The target is an addiction module antidote protein of the HigA family, from Advenella.

Target sequence: MMKNHPHPGELLKANIIETSGVYVTEAAARLGVSRTTLSRLLNGRIGVSPDMALRLEKAGLSNARFWMDLQTNYELSKVDLKNLNHVRSLISK

Starting nanobody, numbered sequentially along the chain: EVQLVESGGGLVQPGGSLRLSCAASGFSVNSEAFIGWVRRAPGKGEELVARMFPLFGWTSYADSVKGRFTISADISKNTAYLQMNSLRVEDTAVYYCAREGFYSRSGGFGTDYWGQGTLVTVSS

Modelled complex:
Amino acid sequence: MMKNHPHPGELLKANIIETSGVYVTEAAARLGVSRTTLSRLLNGRIGVSPDMALRLEKAGLSNARFWMDLQTNYELSKVDLKNLNHVRSLISK
Amino acid sequence: EVQLVESGGGLVQPGGSLRLSCAASGFSVNSEAFIGWVRRAPGKGEELVARMFPLFGWTSYADSVKGRFTISADISKNTAYLQMNSLRVEDTAVYYCAREGFYSRSGGFGTDYWGQGTLVTVSS
């Protein structure tokens, strides 16, 4: 089981910068967002919102579910399960 | 049916090199999936040593192998590789090729797929 899930911005940065060669300013314009918003996403400062996921889908980068799943996996992977050892069941047997 | 078949393991001396192969079928290595190498040493848990997302050109390595191991793919052969250089005794393990979709956390949704493993023994 692979465990360390990357921030969605890492994959997006790799695609935009490394594979496509599109400048961040141009990518932001095509997505209809500010350059600052896109830069924060690419650098992991913010997550992929549903709005951004749909914009990425519209722009031809997979589908919105893919981006939301990346975001979900990232956020869950950051939680230290040791901090939850005190949590007890809410389910009767 | 998704299948991953590893090969290339064997006995090698410290400082040596080995290349592991992972022949994939039932999906493209250039799809919306992570492909990676996990190793399991005797008495130890699993360690993710290398992972890539070929479609977006993304790779990541464990600190224990950075600079020594390189993950790559040959899309035309639908095969992933792990080039292992400067091998050490502590690299001795069974190495598994694995595919993980973004849904792997659900267990039944985007289920992880594993090969049978290939043994790498680094010994004098």
């Amino acid at each position: 089981m692979m465990k360390n899930h990357p921030h969605p911005g890492e994959l997006l940065k790799a695609n935009i910068i490394e594979t496509s060669g599109v400048y961040v300013t141009e990518a932001a314009a095509r997505l209809g967002v500010s350059r600052t918003t896109l830069s924060r996403l690419l650098n992991g400062r913010i997550g992929v919102s549903p709005d951004m996921a749909l914009r990425l889908e519209k722009a031809g980068l997979s589908n919105a579910r893919f981006w939301m799943d990346l975001q979900t996996n990232y956020e869950l992977s950051k939680v230290d399960l040791k901090n939850l050892n005190h949590v007890r069941s809410l389910i009767s047997k | 049916e998704v299948q991953l078949v590893e090969s290339g393991g064997g006995l090698v001396q410290p400082g040596g090199s080995l290349r592991l192969s992972c022949a994939a079928s039932g999906f493209s290595v250039n799809s919306e999936a992570f492909i990676g190498w996990v190793r399991r040493a005797p008495g130890k848990g699993e360690e993710l040593v290398a992972r890539m997302f070929p479609l977006f050109g993304w790779t990541s390595y464990a600190d224990s192998v950075k600079g020594r191991f390189t993950i790559s793919a040959d899309i035309s052969k639908n095969t992933a590789y792990l080039q292992m250089n400067s091998l050490r005794v502590e690299d001795t393990a069974v190495y598994y090729c694995a595919r993980e979709g973004f849904y792997s956390r659900s267990g039944g949704f985007g289920t992880d797929y594993w090969g049978q493993g290939t043994l790498v023994t680094v010994s004098s």

Nothing here is measured: every structure and every effect on binding is a computed prediction.

Our first mutant is Phe53Met, in the binder's CDR2, where the phenylalanine rests against the target's Leu11 and Phe66. The binder carrying this mutation is predicted to outperform the starting design, and it becomes our baseline. Methionine keeps both partners, although binder Arg51 loses touch with target Met2. A flexible side chain may fit this hydrophobic patch more comfortably than a rigid ring.

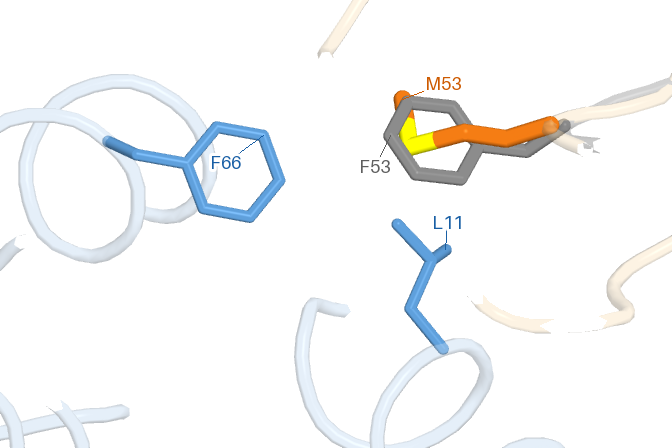
Phe53Met, with the old side chain in gray, the new one in orange, and target residues Leu11 and Phe66 in blue. In every panel, a dashed line is a polar contact in that particular model; a bond that most other predictions lack is treated as absent in the text.

In CDR3, Phe102Val replaces a ring that touches the target's Phe66, Asp69 and Leu70. Our calculations predict stronger binding, so the mutation joins the baseline. Valine keeps those contacts, and its backbone now hydrogen-bonds to target Asn73. Binder Tyr103 also reaches target Arg65 and Phe66, and binder Arg51 regains target Met2. The smaller residue probably lets the loop settle closer to the helix.

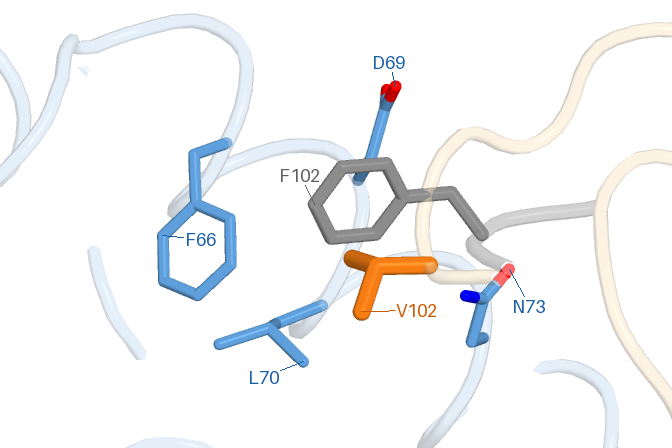
Phe102Val beside target Phe66, Asp69, Leu70 and Asn73.

Arg51Tyr changes a CDR2 arginine that touches target Met2 and hydrogen-bonds to the backbone of target Asn4. When it is introduced, predicted binding holds steady, and the baseline keeps arginine. Tyrosine retains the Met2 contact without the hydrogen bond, while binder Trp114 loses target Met1. Perhaps the large ring makes up for these losses.

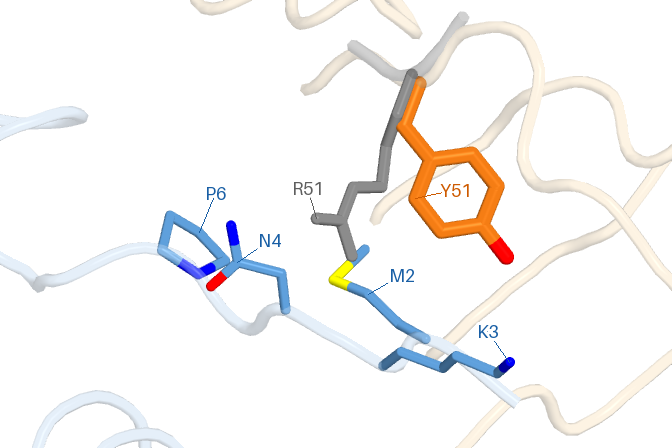
Arg51Tyr beside target Met2, Lys3, Asn4 and Pro6.

Now take Phe56Ala, also in CDR2. The phenylalanine lies against the target's Leu11, Asn15, Phe66 and Trp67, and shares a backbone-to-backbone hydrogen bond with Asn15. This mutant is expected to lose a great deal of affinity, and it is dropped. The binder can no longer be placed reliably on the target, which suggests that a methyl group is too small to anchor it here.

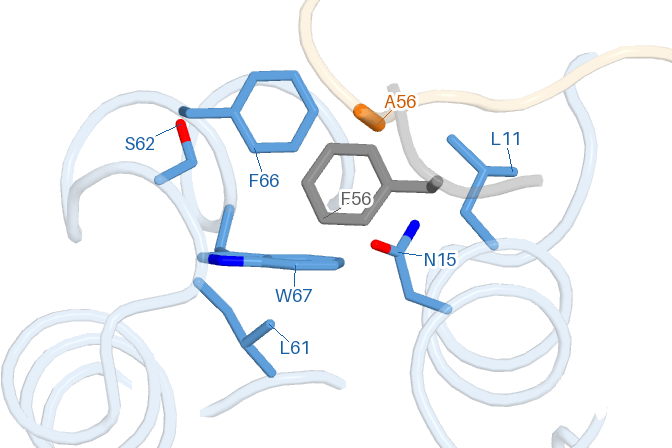
Phe56Ala among target Leu11, Asn15, Phe66 and Trp67.

Phe56Tyr adds a hydroxyl to that same ring, among the same target neighbors. The computed effect on binding is detrimental, so phenylalanine stays. Tyrosine keeps all the partners and the backbone hydrogen bond, so the contacts don't explain the decline. One possibility is the cost of burying a polar group in largely hydrophobic surroundings.

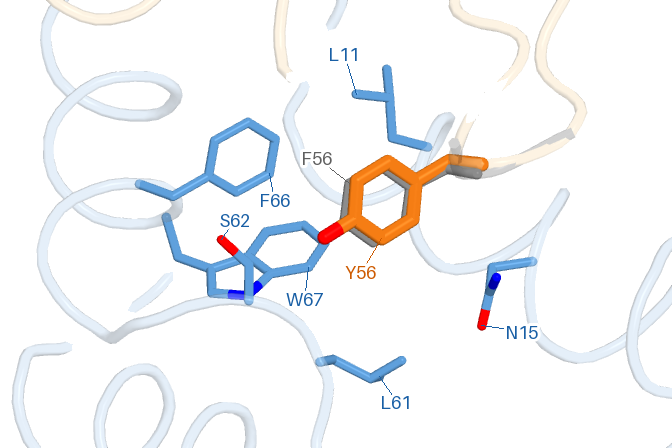
Phe56Tyr among target Leu11, Asn15, Phe66 and Trp67.

Back in CDR3, Phe109Leu replaces a ring that leans on target Asn73. This binder is predicted to match the baseline and is not carried forward. Leucine touches target His5 instead, apparently trading one contact for another of similar worth.

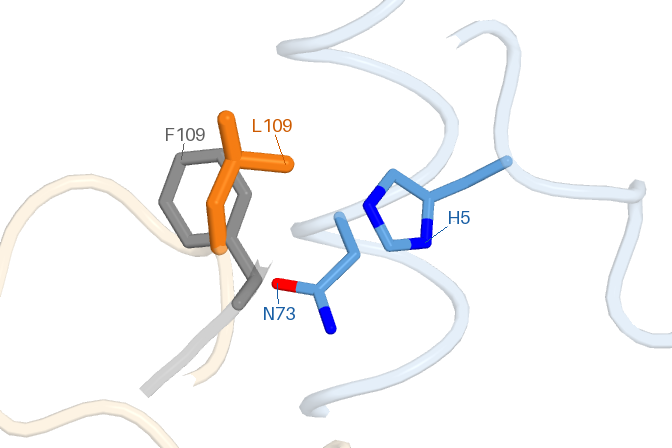
Phe109Leu with target His5 and Asn73.

Thr111Pro alters a CDR3 threonine that hydrogen-bonds to the backbone of target Met2. The calculation predicts tighter binding, and proline enters the baseline. It lies against Met2 without that hydrogen bond, and binder Glu100 also loses its bond to target His5. Nonpolar contact and a stiffer loop may outweigh both losses.

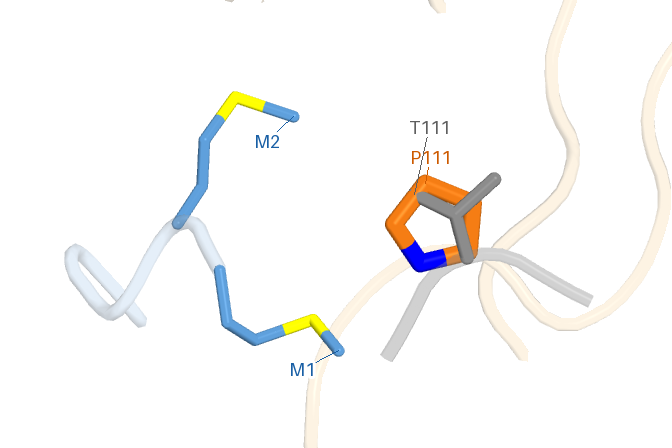
Thr111Pro with target Met1 and Met2.

Arg51His returns us to the CDR2 arginine, whose only contact in this baseline is its hydrogen bond to the backbone of target Asn4. With histidine in place, modelled binding declines, so we keep arginine. Histidine touches Asn4 without bonding to it. Tyrosine gave up that bond at no apparent cost in an earlier baseline, so histidine's smaller size may matter too.

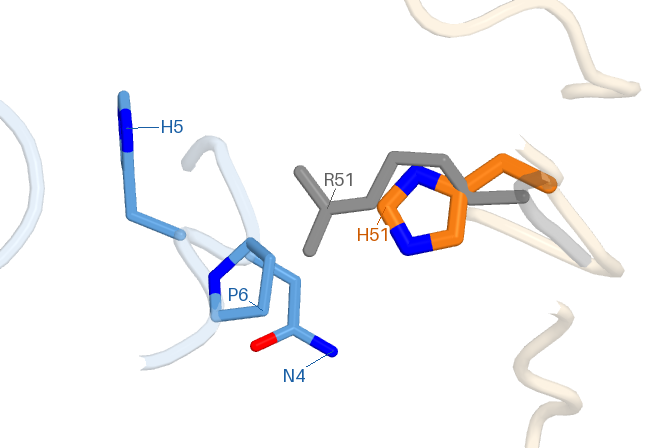
Arg51His beside target Asn4, His5 and Pro6.

Gly110Pro changes a CDR3 glycine that has no consistent contact with the target. The mutant is expected to lose affinity and is set aside. Proline finds no lasting partner either, and neighboring binder Phe109 loses target Leu76. The loop may need a backbone shape here that glycine allows and proline does not.

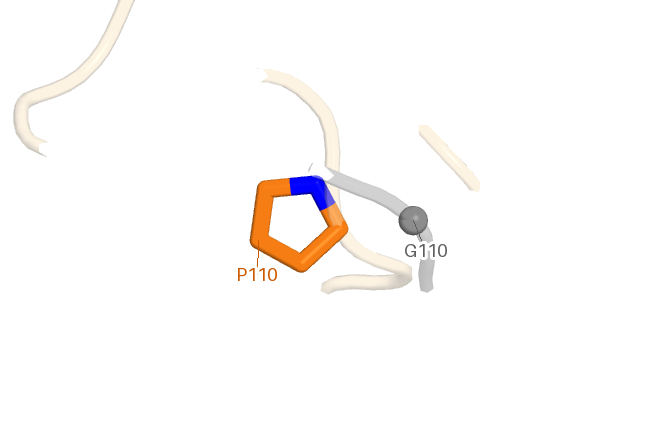
Gly110Pro, with no target residue near enough to draw.

Tyr103Asn, again in CDR3, replaces a ring that spans the target's Arg65, Phe66 and Asp69. The predicted effect is unfavorable, and tyrosine stays. Asparagine only grazes Asp69. Elsewhere, binder Glu100 gains a hydrogen bond to target His5, and binder Phe109 meets target His5 and Asn73, but these seem not to replace a broad ring lying along the helix.

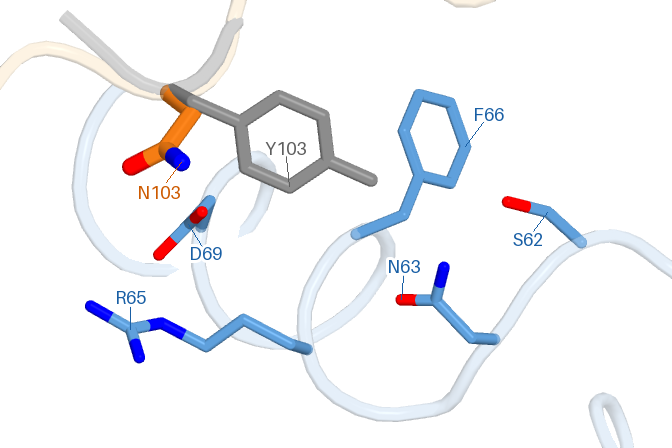
Tyr103Asn beside target Arg65, Phe66 and Asp69.

With Phe56Leu, we revisit the CDR2 ring that sits among target Leu11, Asn15, Phe66 and Trp67. The binder carrying leucine equals the baseline in predicted binding, so the baseline stands. Leucine preserves those contacts and the backbone hydrogen bond, though binder Pro111 loses target Met2. This site seems to need hydrophobic bulk more than aromaticity.

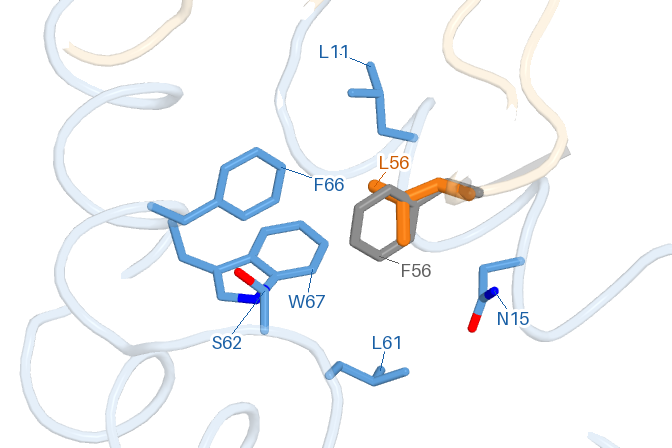
Phe56Leu among target Leu11, Asn15, Phe66 and Trp67.

Phe109Tyr adds a hydroxyl to a CDR3 ring that now touches target Lys3 and Leu76. We compute binding to be essentially unchanged, and phenylalanine remains. Tyrosine moves to the target's His5, Asn73 and Ser77, suggesting that this position has several comparable places to rest.

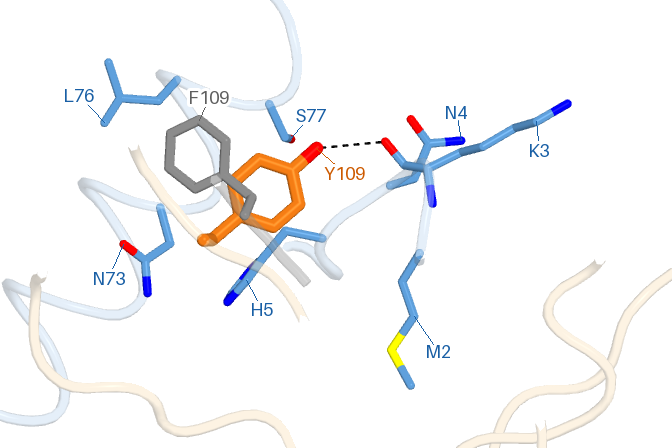
Phe109Tyr with target Lys3, His5, Asn73, Leu76 and Ser77.

Phe109Val puts a small, branched side chain in place of the same ring, next to target Lys3 and Leu76. When this goes into the baseline, predicted binding stays level, and the mutation is not kept. Valine touches only target Asn73. With leucine, tyrosine and valine all tolerated, no particular contact here looks essential.

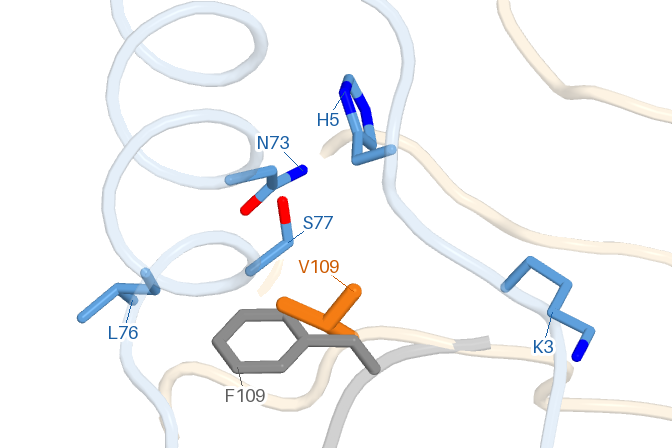
Phe109Val with target Lys3, Asn73 and Leu76.

Arg105Ser removes a positive charge from CDR3, at a position with no stable partner on the target. The mutant is expected to keep the baseline's affinity, and arginine stays. Serine makes no lasting contact either, so this side chain probably contributes little to the interface.

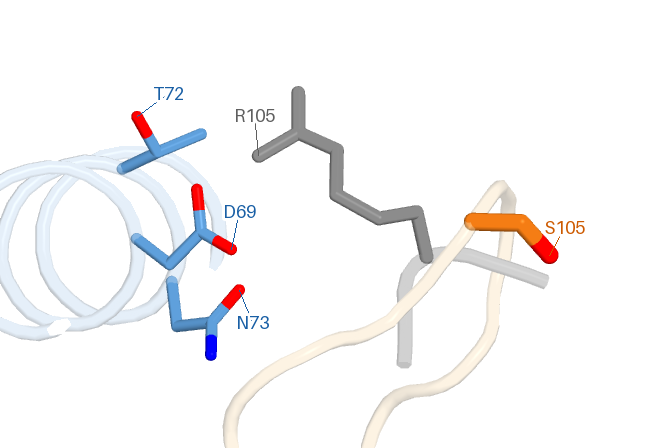
Arg105Ser near target Asp69, Thr72 and Asn73.

Phe56Ile brings an isomer of leucine to CDR2, where phenylalanine meets target Leu11, Asn15, Phe66 and Trp67. Its modelled effect on binding is harmful, and it is dropped. Isoleucine keeps Leu11 and Asn15 but misses both aromatic partners, and its backbone hydrogen bond shifts to target Thr19. Binder Leu48 and Pro111 lose target Met2, and binder Trp58 loses its bond to target Glu10, while binder Val38 picks up target Met1. Since leucine is tolerated, branching next to the backbone is the likely problem.

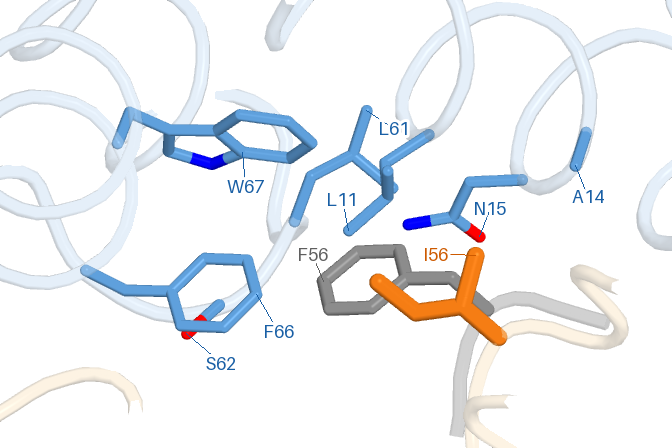
Phe56Ile among target Leu11, Asn15, Phe66 and Trp67.

Glu100Gln neutralizes a CDR3 glutamate that now only brushes target His5. This binder is predicted to perform on a par with the baseline, which stays as it is. Glutamine makes only glancing contact with target Met2 and His5, so the charge appears to matter little here.

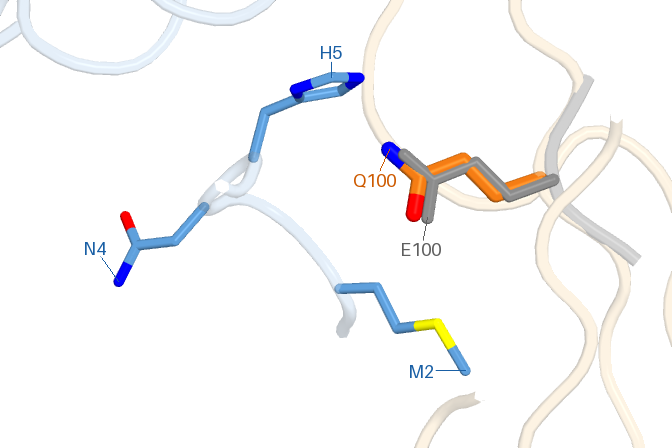
Glu100Gln near target Met2, Asn4 and His5.

In CDR1, Glu32Ile replaces a glutamate that hydrogen-bonds to target Ser62 and lies against target Phe66. Our calculations predict far weaker binding, so glutamate stays. Isoleucine still touches Phe66, but the hydrogen bond is gone, and binder Phe56 loses target Leu11. That polar link may help hold the neighboring hydrophobic contacts in register.

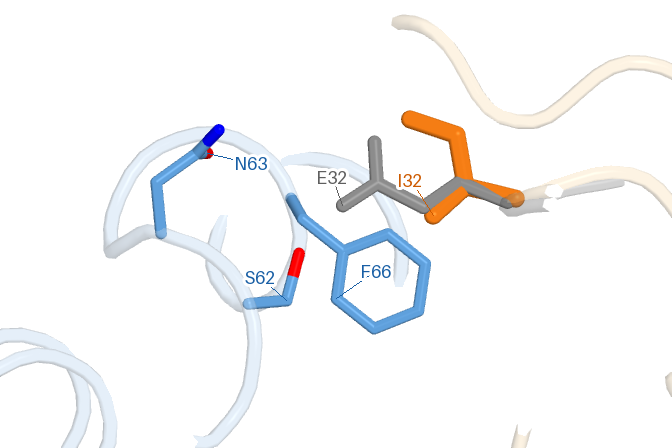
Glu32Ile beside target Ser62, Asn63 and Phe66.

The best design in the series therefore carries Phe53Met, Phe102Val and Thr111Pro. It is predicted to bind far better than the starting nanobody, with moderate confidence in the modelled interface.

Its sequence is: EVQLVESGGGLVQPGGSLRLSCAASGFSVNSEAFIGWVRRAPGKGEELVARMMPLFGWTSYADSVKGRFTISADISKNTAYLQMNSLRVEDTAVYYCAREGVYSRSGGFGPDYWGQGTLVTVSS

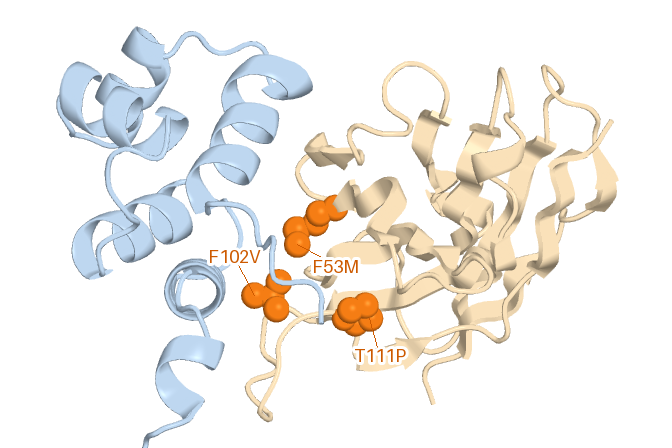
The whole final complex, with the target in pale blue, the binder in pale orange, and the side chains changed by Phe53Met, Phe102Val and Thr111Pro as orange spheres.

So what does this target want from a binder? The predictions favor well-fitted hydrophobic side chains over the target's Leu11, Phe66, Trp67 and Leu70. On the binder, that means phenylalanine or leucine at 56, flexible methionine at 53, and compact valine at 102, whose backbone reaches target Asn73. Alongside these, they favor a hydrogen-bonding glutamate at 32 and a broad tyrosine ring at 103. Binder Phe34 and Trp58 also cover target Pro6 and Leu11, though no mutant tests them.

Near the target's N-terminus, the predictions favor a binder with proline at 111, glycine retained at 110, and a large residue at 51, either arginine or, in the one baseline tested, tyrosine. Binder positions 100, 105 and 109 tolerate the mutations tried.

They argue most strongly against shrinking binder position 56 to alanine or trading the glutamate at 32 for isoleucine. They also disfavor tyrosine or isoleucine at 56, histidine at 51, asparagine at 103 and proline at 110.